# Fitting a nanobody to the strands and helices of ribonuclease H

This site on ribonuclease H from Alcanivorax borkumensis poses a mixed chemical problem. Hydrophobic side chains lie close to acidic and polar ones, so a binder that covers the former must also give the latter a partner or leave them access to water.

Target sequence: MKNVIIYTDGACRGNPGPGGWGAILLYGDKEKELFGGEPETTNNRMELMAAIVALETLNTPCQVVLTTDSKYVMDGITQWMANWKKRGWKTASKQPVKNVDLWQRLDAAVQRHDIDWQWVKGHSGHPGNERADALANRGIDEMKHKQGQAS

Starting nanobody: QVQLQESGGGLVQAGGSLRLSCAASERIDSTYTMGWYRQAPGKEREFVATIFRRDITEYADSVKGRFTISRDNAKNTVYLQMNSLKPEDTAVYYCAAWDRRQYRSSEYWGQGTQVTVSS

Residues are numbered sequentially along each chain, without an antibody numbering scheme. All structures and changes in binding described here are computed, and none has been checked by experiment.

At the start, the nanobody's CDR2 loop lies across the target's strands. Binder F52 rests on target V65 and Q118, and binder I56 covers target N3, I5 and V65. Binder R53 and R54 pair with target D116 and D114, respectively, while binder E58 hydrogen-bonds to target Y7 and H126. In CDR3, R100 reaches target D116 and Q118, and Y103 meets the target's helical residues K71, M74 and D75, along with W119.

Every swap is in the binder. Each design is built on and compared with the parent sequence, meaning the best one so far.

## Design 1: R100V and Y103S

With R100V and Y103S in CDR3, predicted affinity is essentially unchanged. Valine gives up the salt bridge to target D116 and the hydrogen bond to Q118, but still rests against Q118. Serine covers less than tyrosine, keeping target M74 and adding a hydrogen bond to D75. New contacts elsewhere may offset the losses. The parent sequence stays.

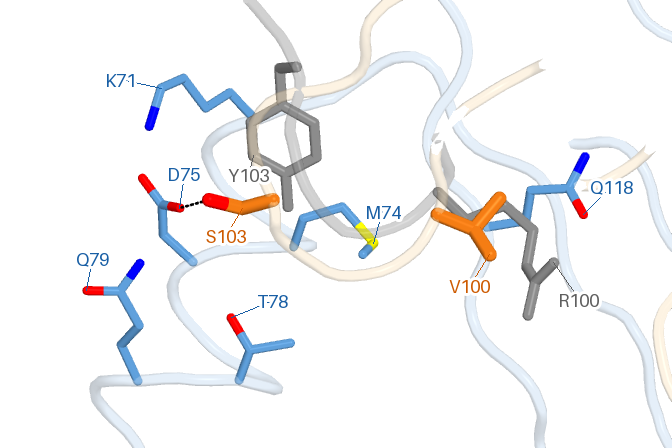
Y103S and R100V near target M74, D75 and Q118, with the old binder laid onto the new pose; old side chains are gray, new ones orange and target residues blue. These views use one predicted model apiece and draw its polar contacts as dashes; the text counts only contacts that most of the models share.

## Design 2: I56L and R100A

Pairing I56L in CDR2 with R100A leaves predicted binding about level. Leucine keeps target N3 and V65 but misses I5, and alanine only grazes target W117 and Q118. Again, the salt bridge from binder R100 appears dispensable in this background. Neither swap is kept.

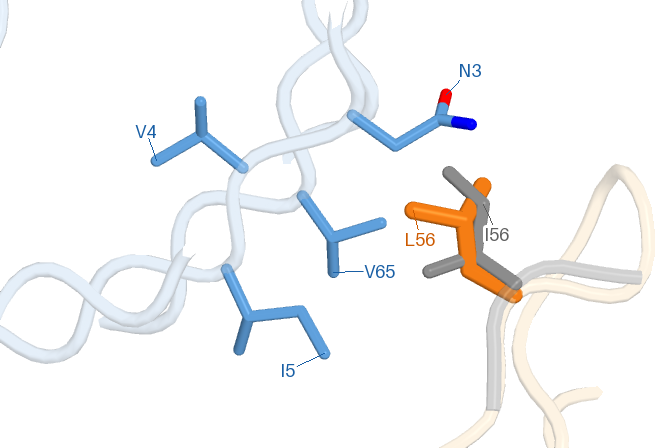
I56L beside target N3, I5 and V65.

## Design 3: E58F and Y103S

The design with E58F and Y103S is expected to be a weaker binder and is set aside. It cannot be placed reliably on the target, so its contacts are unknown. Phenylalanine cannot supply glutamate's hydrogen bonds to target Y7 and H126, a plausible cost, although that swap is not tested alone.

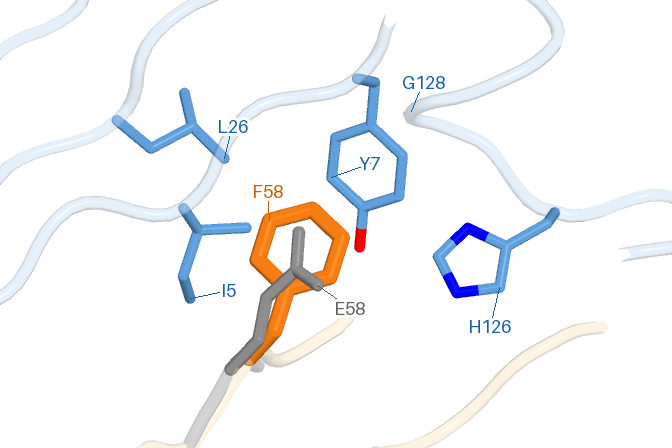
E58F near target I5, Y7 and H126.

## Design 4: F52W and Y103Q

Together, F52W and Y103Q are predicted to diminish binding. Tryptophan enlarges the ring that sits on target V65 and Q118, while glutamine removes the ring facing the target's helical patch. No dependable binding arrangement emerges to show whether either matters, and both are dropped.

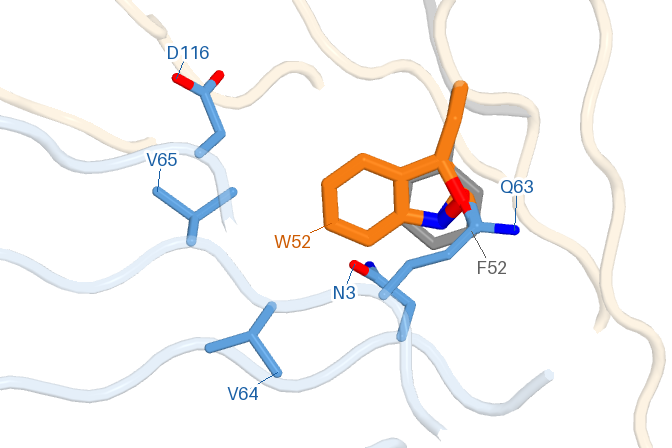
F52W near target Q63, V65 and D116, with the old binder laid onto the new pose.

## Design 5: Y103L and S106M

When CDR3 takes Y103L and S106M, predicted affinity decreases. In the parent sequence, Y103 lies against target K71, M74, D75 and W119, whereas binder S106 has no lasting contact. Both replacements are nonpolar, but their placement is too uncertain to explain the decline. The parent sequence stands.

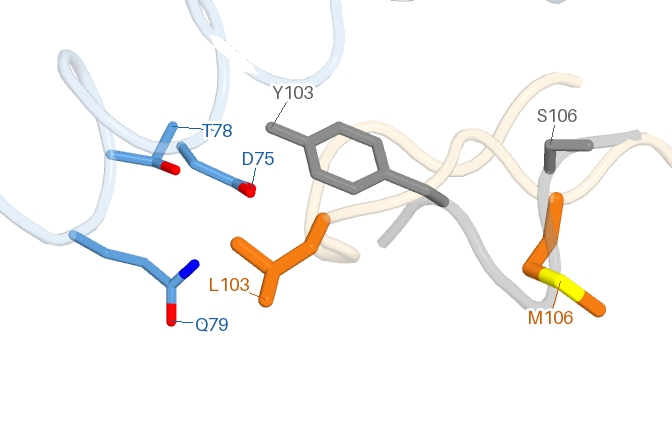
Y103L and S106M with target D75, T78 and Q79, the old binder overlaid on the new pose.

## Design 6: F52L and E58I

For F52L with E58I, both in CDR2, predicted binding is weaker. Aliphatic side chains replace the ring on target V65 and Q118 and the carboxylate bonded to target Y7 and H126. The model gives no clear pose, but the echo of design 3 suggests a useful polar role for binder E58. Neither swap is retained.

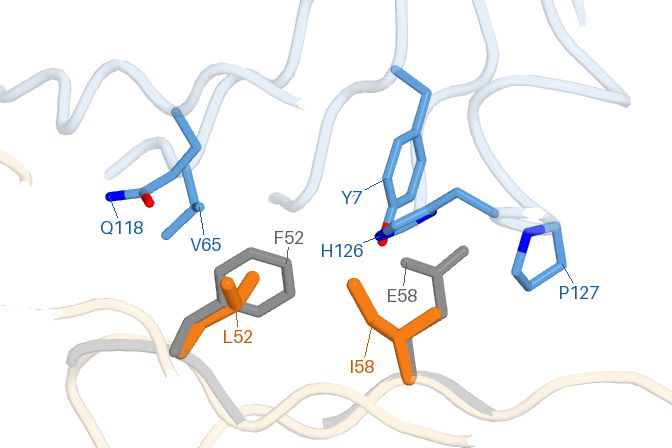
E58I and F52L near target Y7, V65, Q118 and H126, the old binder overlaid on the new pose.

## Design 7: R53K and I56L

Combining R53K and I56L is predicted to diminish binding, and the pair is dropped. Lysine preserves the charge that pairs with target D116, and leucine the hydrophobic character facing target I5 and V65. Even so, the complex becomes uncertain, and contacts offer no explanation. Swaps that look conservative need not be neutral in combination.

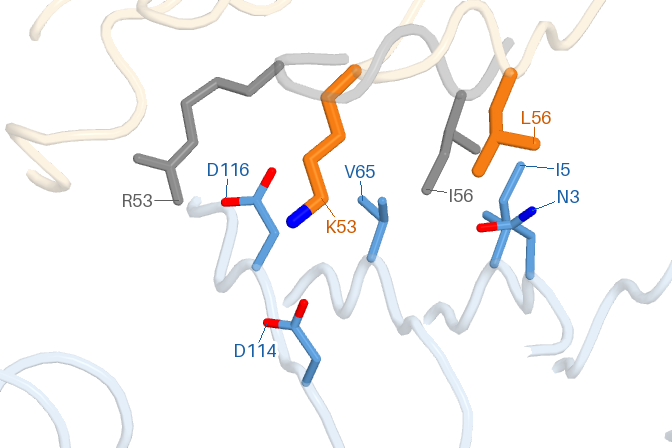
I56L and R53K with target I5, V65, D114 and D116.

## Design 8: T33Q and I56N

With T33Q in CDR1 and I56N, predicted affinity holds roughly steady. The nanobody shifts, and position 33 trades its hydrogen bond to target Q118 for one to the backbone of W119. Asparagine leaves isoleucine's largely hydrophobic patch and bonds to target Q118. The rearrangement brings no net gain, so the parent sequence remains.

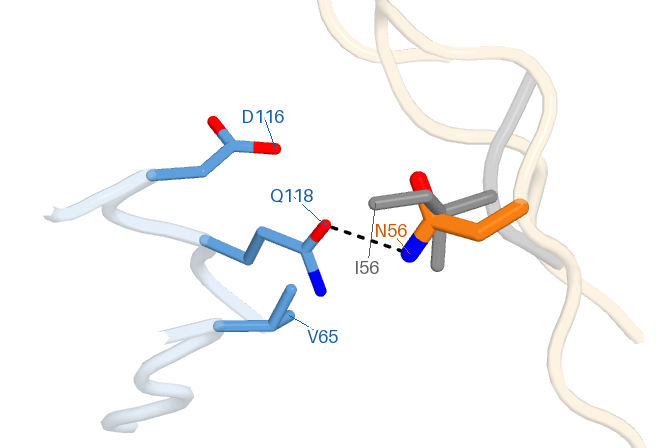
I56N near target V65, D116 and Q118, with the old binder laid onto the new pose.

## Design 9: R100H and Y103V

R100H and Y103V give a design expected to bind about as well as the parent sequence, which stays. Histidine keeps the hydrogen bond and packing with target Q118 but loses the salt bridge to D116. Valine exchanges tyrosine's broad footprint for target M74 and T78, reasonable neighbors for a small nonpolar group.

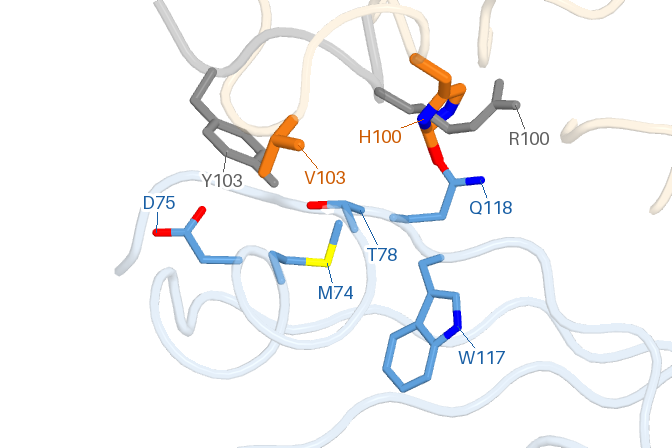
Y103V and R100H near target M74, T78 and Q118, the old binder overlaid on the new pose.

## Design 10: R53P and T57Y

After R53P and T57Y in CDR2, predicted binding is much the same. Proline loses the salt bridge to target D116, and tyrosine, like threonine, only brushes target I5. Binder R54 and I56 gain contact with target Q63, which may compensate. Neither swap carries forward.

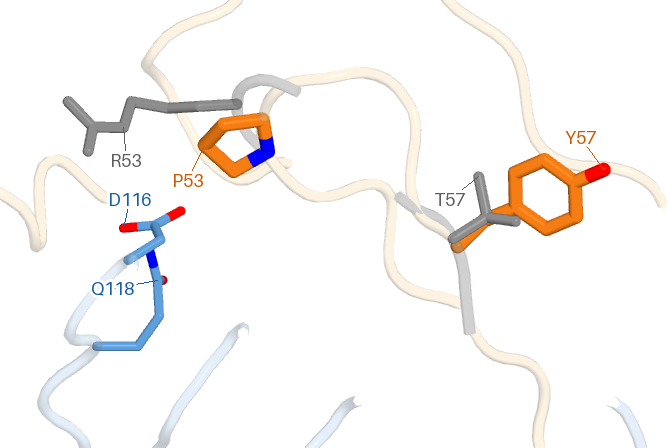
R53P and T57Y with target D116 and Q118.

## Design 11: F52Y and Y103P

With F52Y and Y103P, predicted affinity increases. Tyrosine keeps phenylalanine's contacts with target V65 and Q118, reaches I5 and hydrogen-bonds to Y7. A ring with a polar tip plausibly suits this mixed surface. Proline retains only target W119 from the old contacts at position 103, though it may restrain CDR3. Their contributions cannot be separated, and both enter the parent sequence.

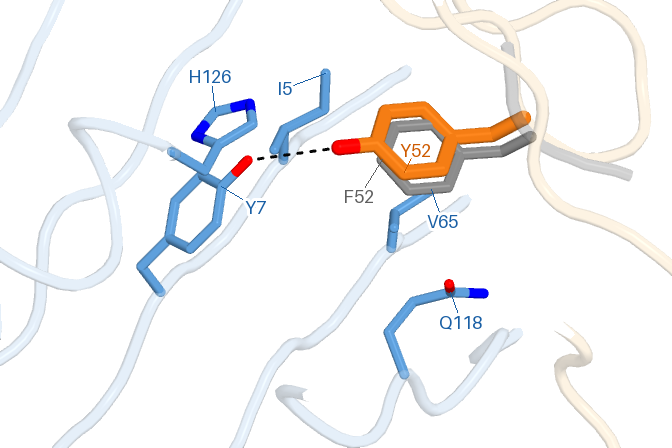
F52Y among target I5, Y7, V65 and Q118.

## Design 12: W98T and S105R

Adding W98T and S105R in CDR3 is predicted to boost binding slightly. Binder W98 has no stable target contact and S105 only skims target W119; neither replacement holds a steady contact. Nearby, however, binder R104 gains a salt bridge to target D75 as binder P103 leaves target W119. The benefit may therefore come indirectly, through loop shape. Both swaps are kept.

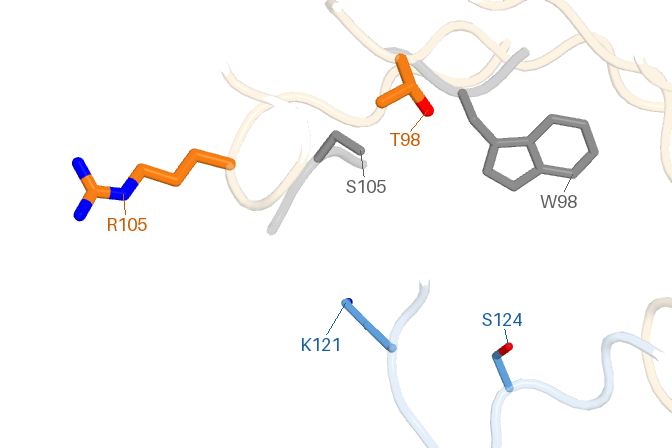
S105R and W98T with target K121 and S124.

## Design 13: R53K and R54H

The design carrying R53K and R54H is expected to be a stronger binder and becomes the parent sequence. Before these swaps, both arginines pair with target D114. Lysine keeps that salt bridge and the packing on target D116, and adds a backbone hydrogen bond to D116. Histidine stays against target Q63 and replaces its salt bridge with packing and a hydrogen bond to D114.

One charge beside a compact polar ring may fit here better than two arginines. R53K also appears in design 7, with the opposite outcome, so its partner swap or background seems to matter.

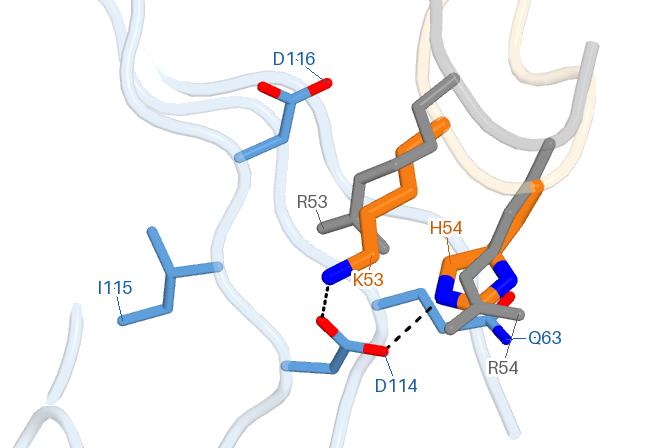
R53K and R54H beside target Q63, D114 and D116.

## Design 14: H54R and R104S

With H54R and R104S, predicted affinity decreases sharply. Arginine regains its salt bridge to target D114 but lacks histidine's packing, and binder K53 loses its hold on target D114 and D116. In CDR3, serine keeps only target W119, giving up K71, M74 and the salt bridge to D75. Both regions may contribute to the loss, and the parent sequence stays.

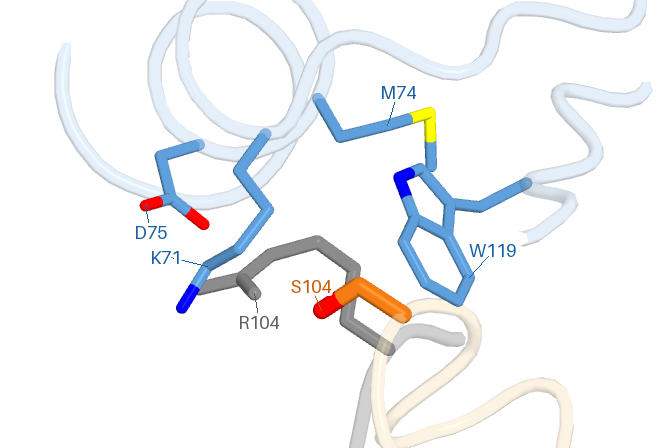
R104S near target K71, M74, D75 and W119.

## Design 15: Y52L and I56T

For Y52L with I56T, predicted binding is far weaker. The two original side chains together cover target N3, I5, Q63, V65 and Q118. Removing the ring and making its neighbor smaller and more polar could undermine that packing, although there is no trustworthy pose to confirm it. Both swaps are discarded.

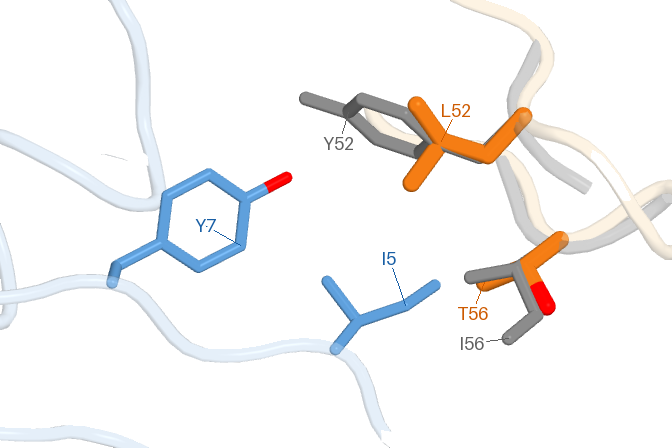
I56T and Y52L near target I5 and Y7, with the old binder laid onto the new pose.

## Design 16: K53R and R104S

With K53R and R104S, predicted binding is probably weaker. Arginine forms salt bridges with target D114 and D116 and bonds to the I115 backbone, but lacks lysine's packing on D116. Serine still touches target K71, M74 and W119, while binder R105 takes over the salt bridge to target D75. These exchanges do not clearly explain a decline. The parent sequence is unchanged.

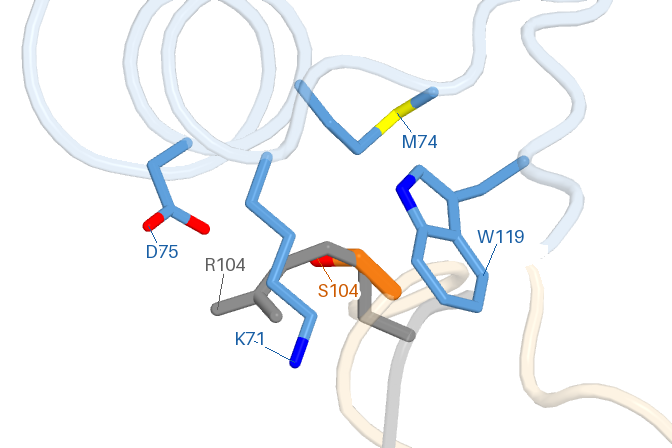
R104S with target K71, M74, D75 and W119.

## Design 17: H54R and R100V

H54R and R100V are predicted to diminish binding greatly, and neither is kept. The nanobody shifts, and valine, unable to pair with target D116, merely grazes Q118. As in design 14, binder R54 forms a salt bridge to target D114 while binder K53 loses its own. The neighboring positive charges may compete, though the second swap complicates that reading.

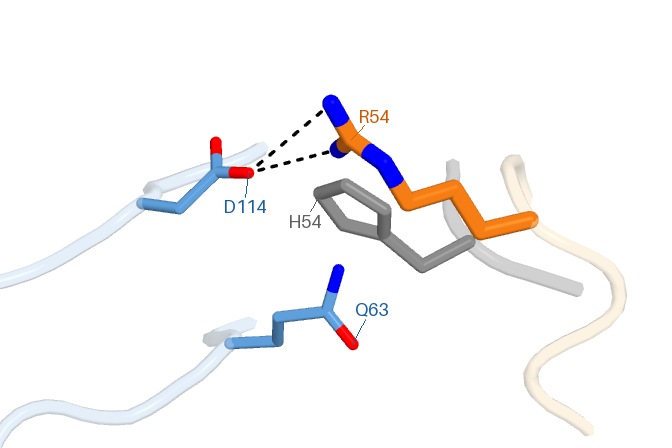
H54R beside target Q63 and D114.

## Design 18: K53E and H54R

The design with K53E and H54R is expected to be a much weaker binder and is set aside. Glutamate puts a negative charge where lysine faces target D114 and D116, and the histidine resting on Q63 and D114 is gone. Repulsion is a reasonable inference, but the new contacts cannot be modelled reliably.

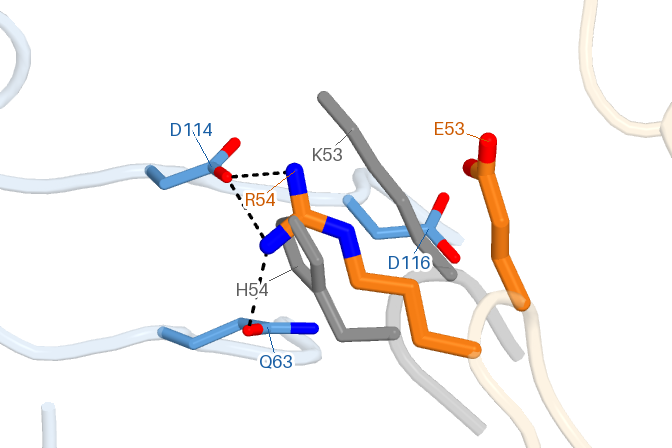
H54R and K53E with target Q63, D114 and D116.

## The combined swaps: F52Y, R53K, R54H, W98T, Y103P and S105R

Design 13 is the best overall and includes the swaps from designs 11 and 12. Its predicted binding is far stronger than that of the starting nanobody, with moderate confidence in the modelled interface.

Final nanobody: QVQLQESGGGLVQAGGSLRLSCAASERIDSTYTMGWYRQAPGKEREFVATIYKHDITEYADSVKGRFTISRDNAKNTVYLQMNSLKPEDTAVYYCAATDRRQPRRSEYWGQGTQVTVSS

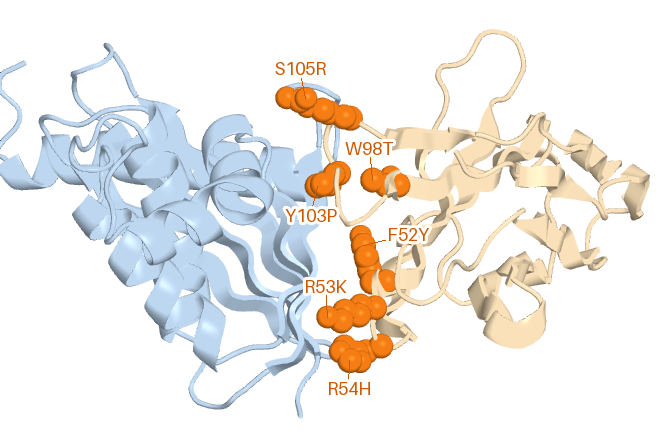
The whole final complex, with the target pale blue, the binder pale orange and side chains that differ from the start as orange spheres.

## What this target wants from a binder

On the target's strands, the predictions favor tyrosine at binder position 52, against target V65 and Q118, and a branched hydrophobic residue at 56, over target N3, I5, Q63 and V65. The tyrosine's hydrogen bond from design 11 does not persist in the final model, where binder E58 bonds to target Y7. Binder T33 supplies a small polar partner for target Q118.

At target D114 and D116, the favored arrangement is lysine at binder position 53 beside histidine at 54. Binder R100 adds a salt bridge to target D116, although early designs tolerate its loss. At the helical patch, binder P103 touches target M74, while the long, positive side chain of binder R104 lies along target M74 and W119 and pairs with D75, despite nearby K71.

The predictions argue against a nonpolar residue at binder position 58, reduced packing at 52 and 56 together, an acid at 53, arginine at 54 beside K53, and probably serine at 104. Because the swaps come in pairs, each preference is an inference tied to its background. Overall, the models favor a binder that covers the hydrophobic strand surface and gives the surrounding acids well-placed positive or hydrogen-bonding partners.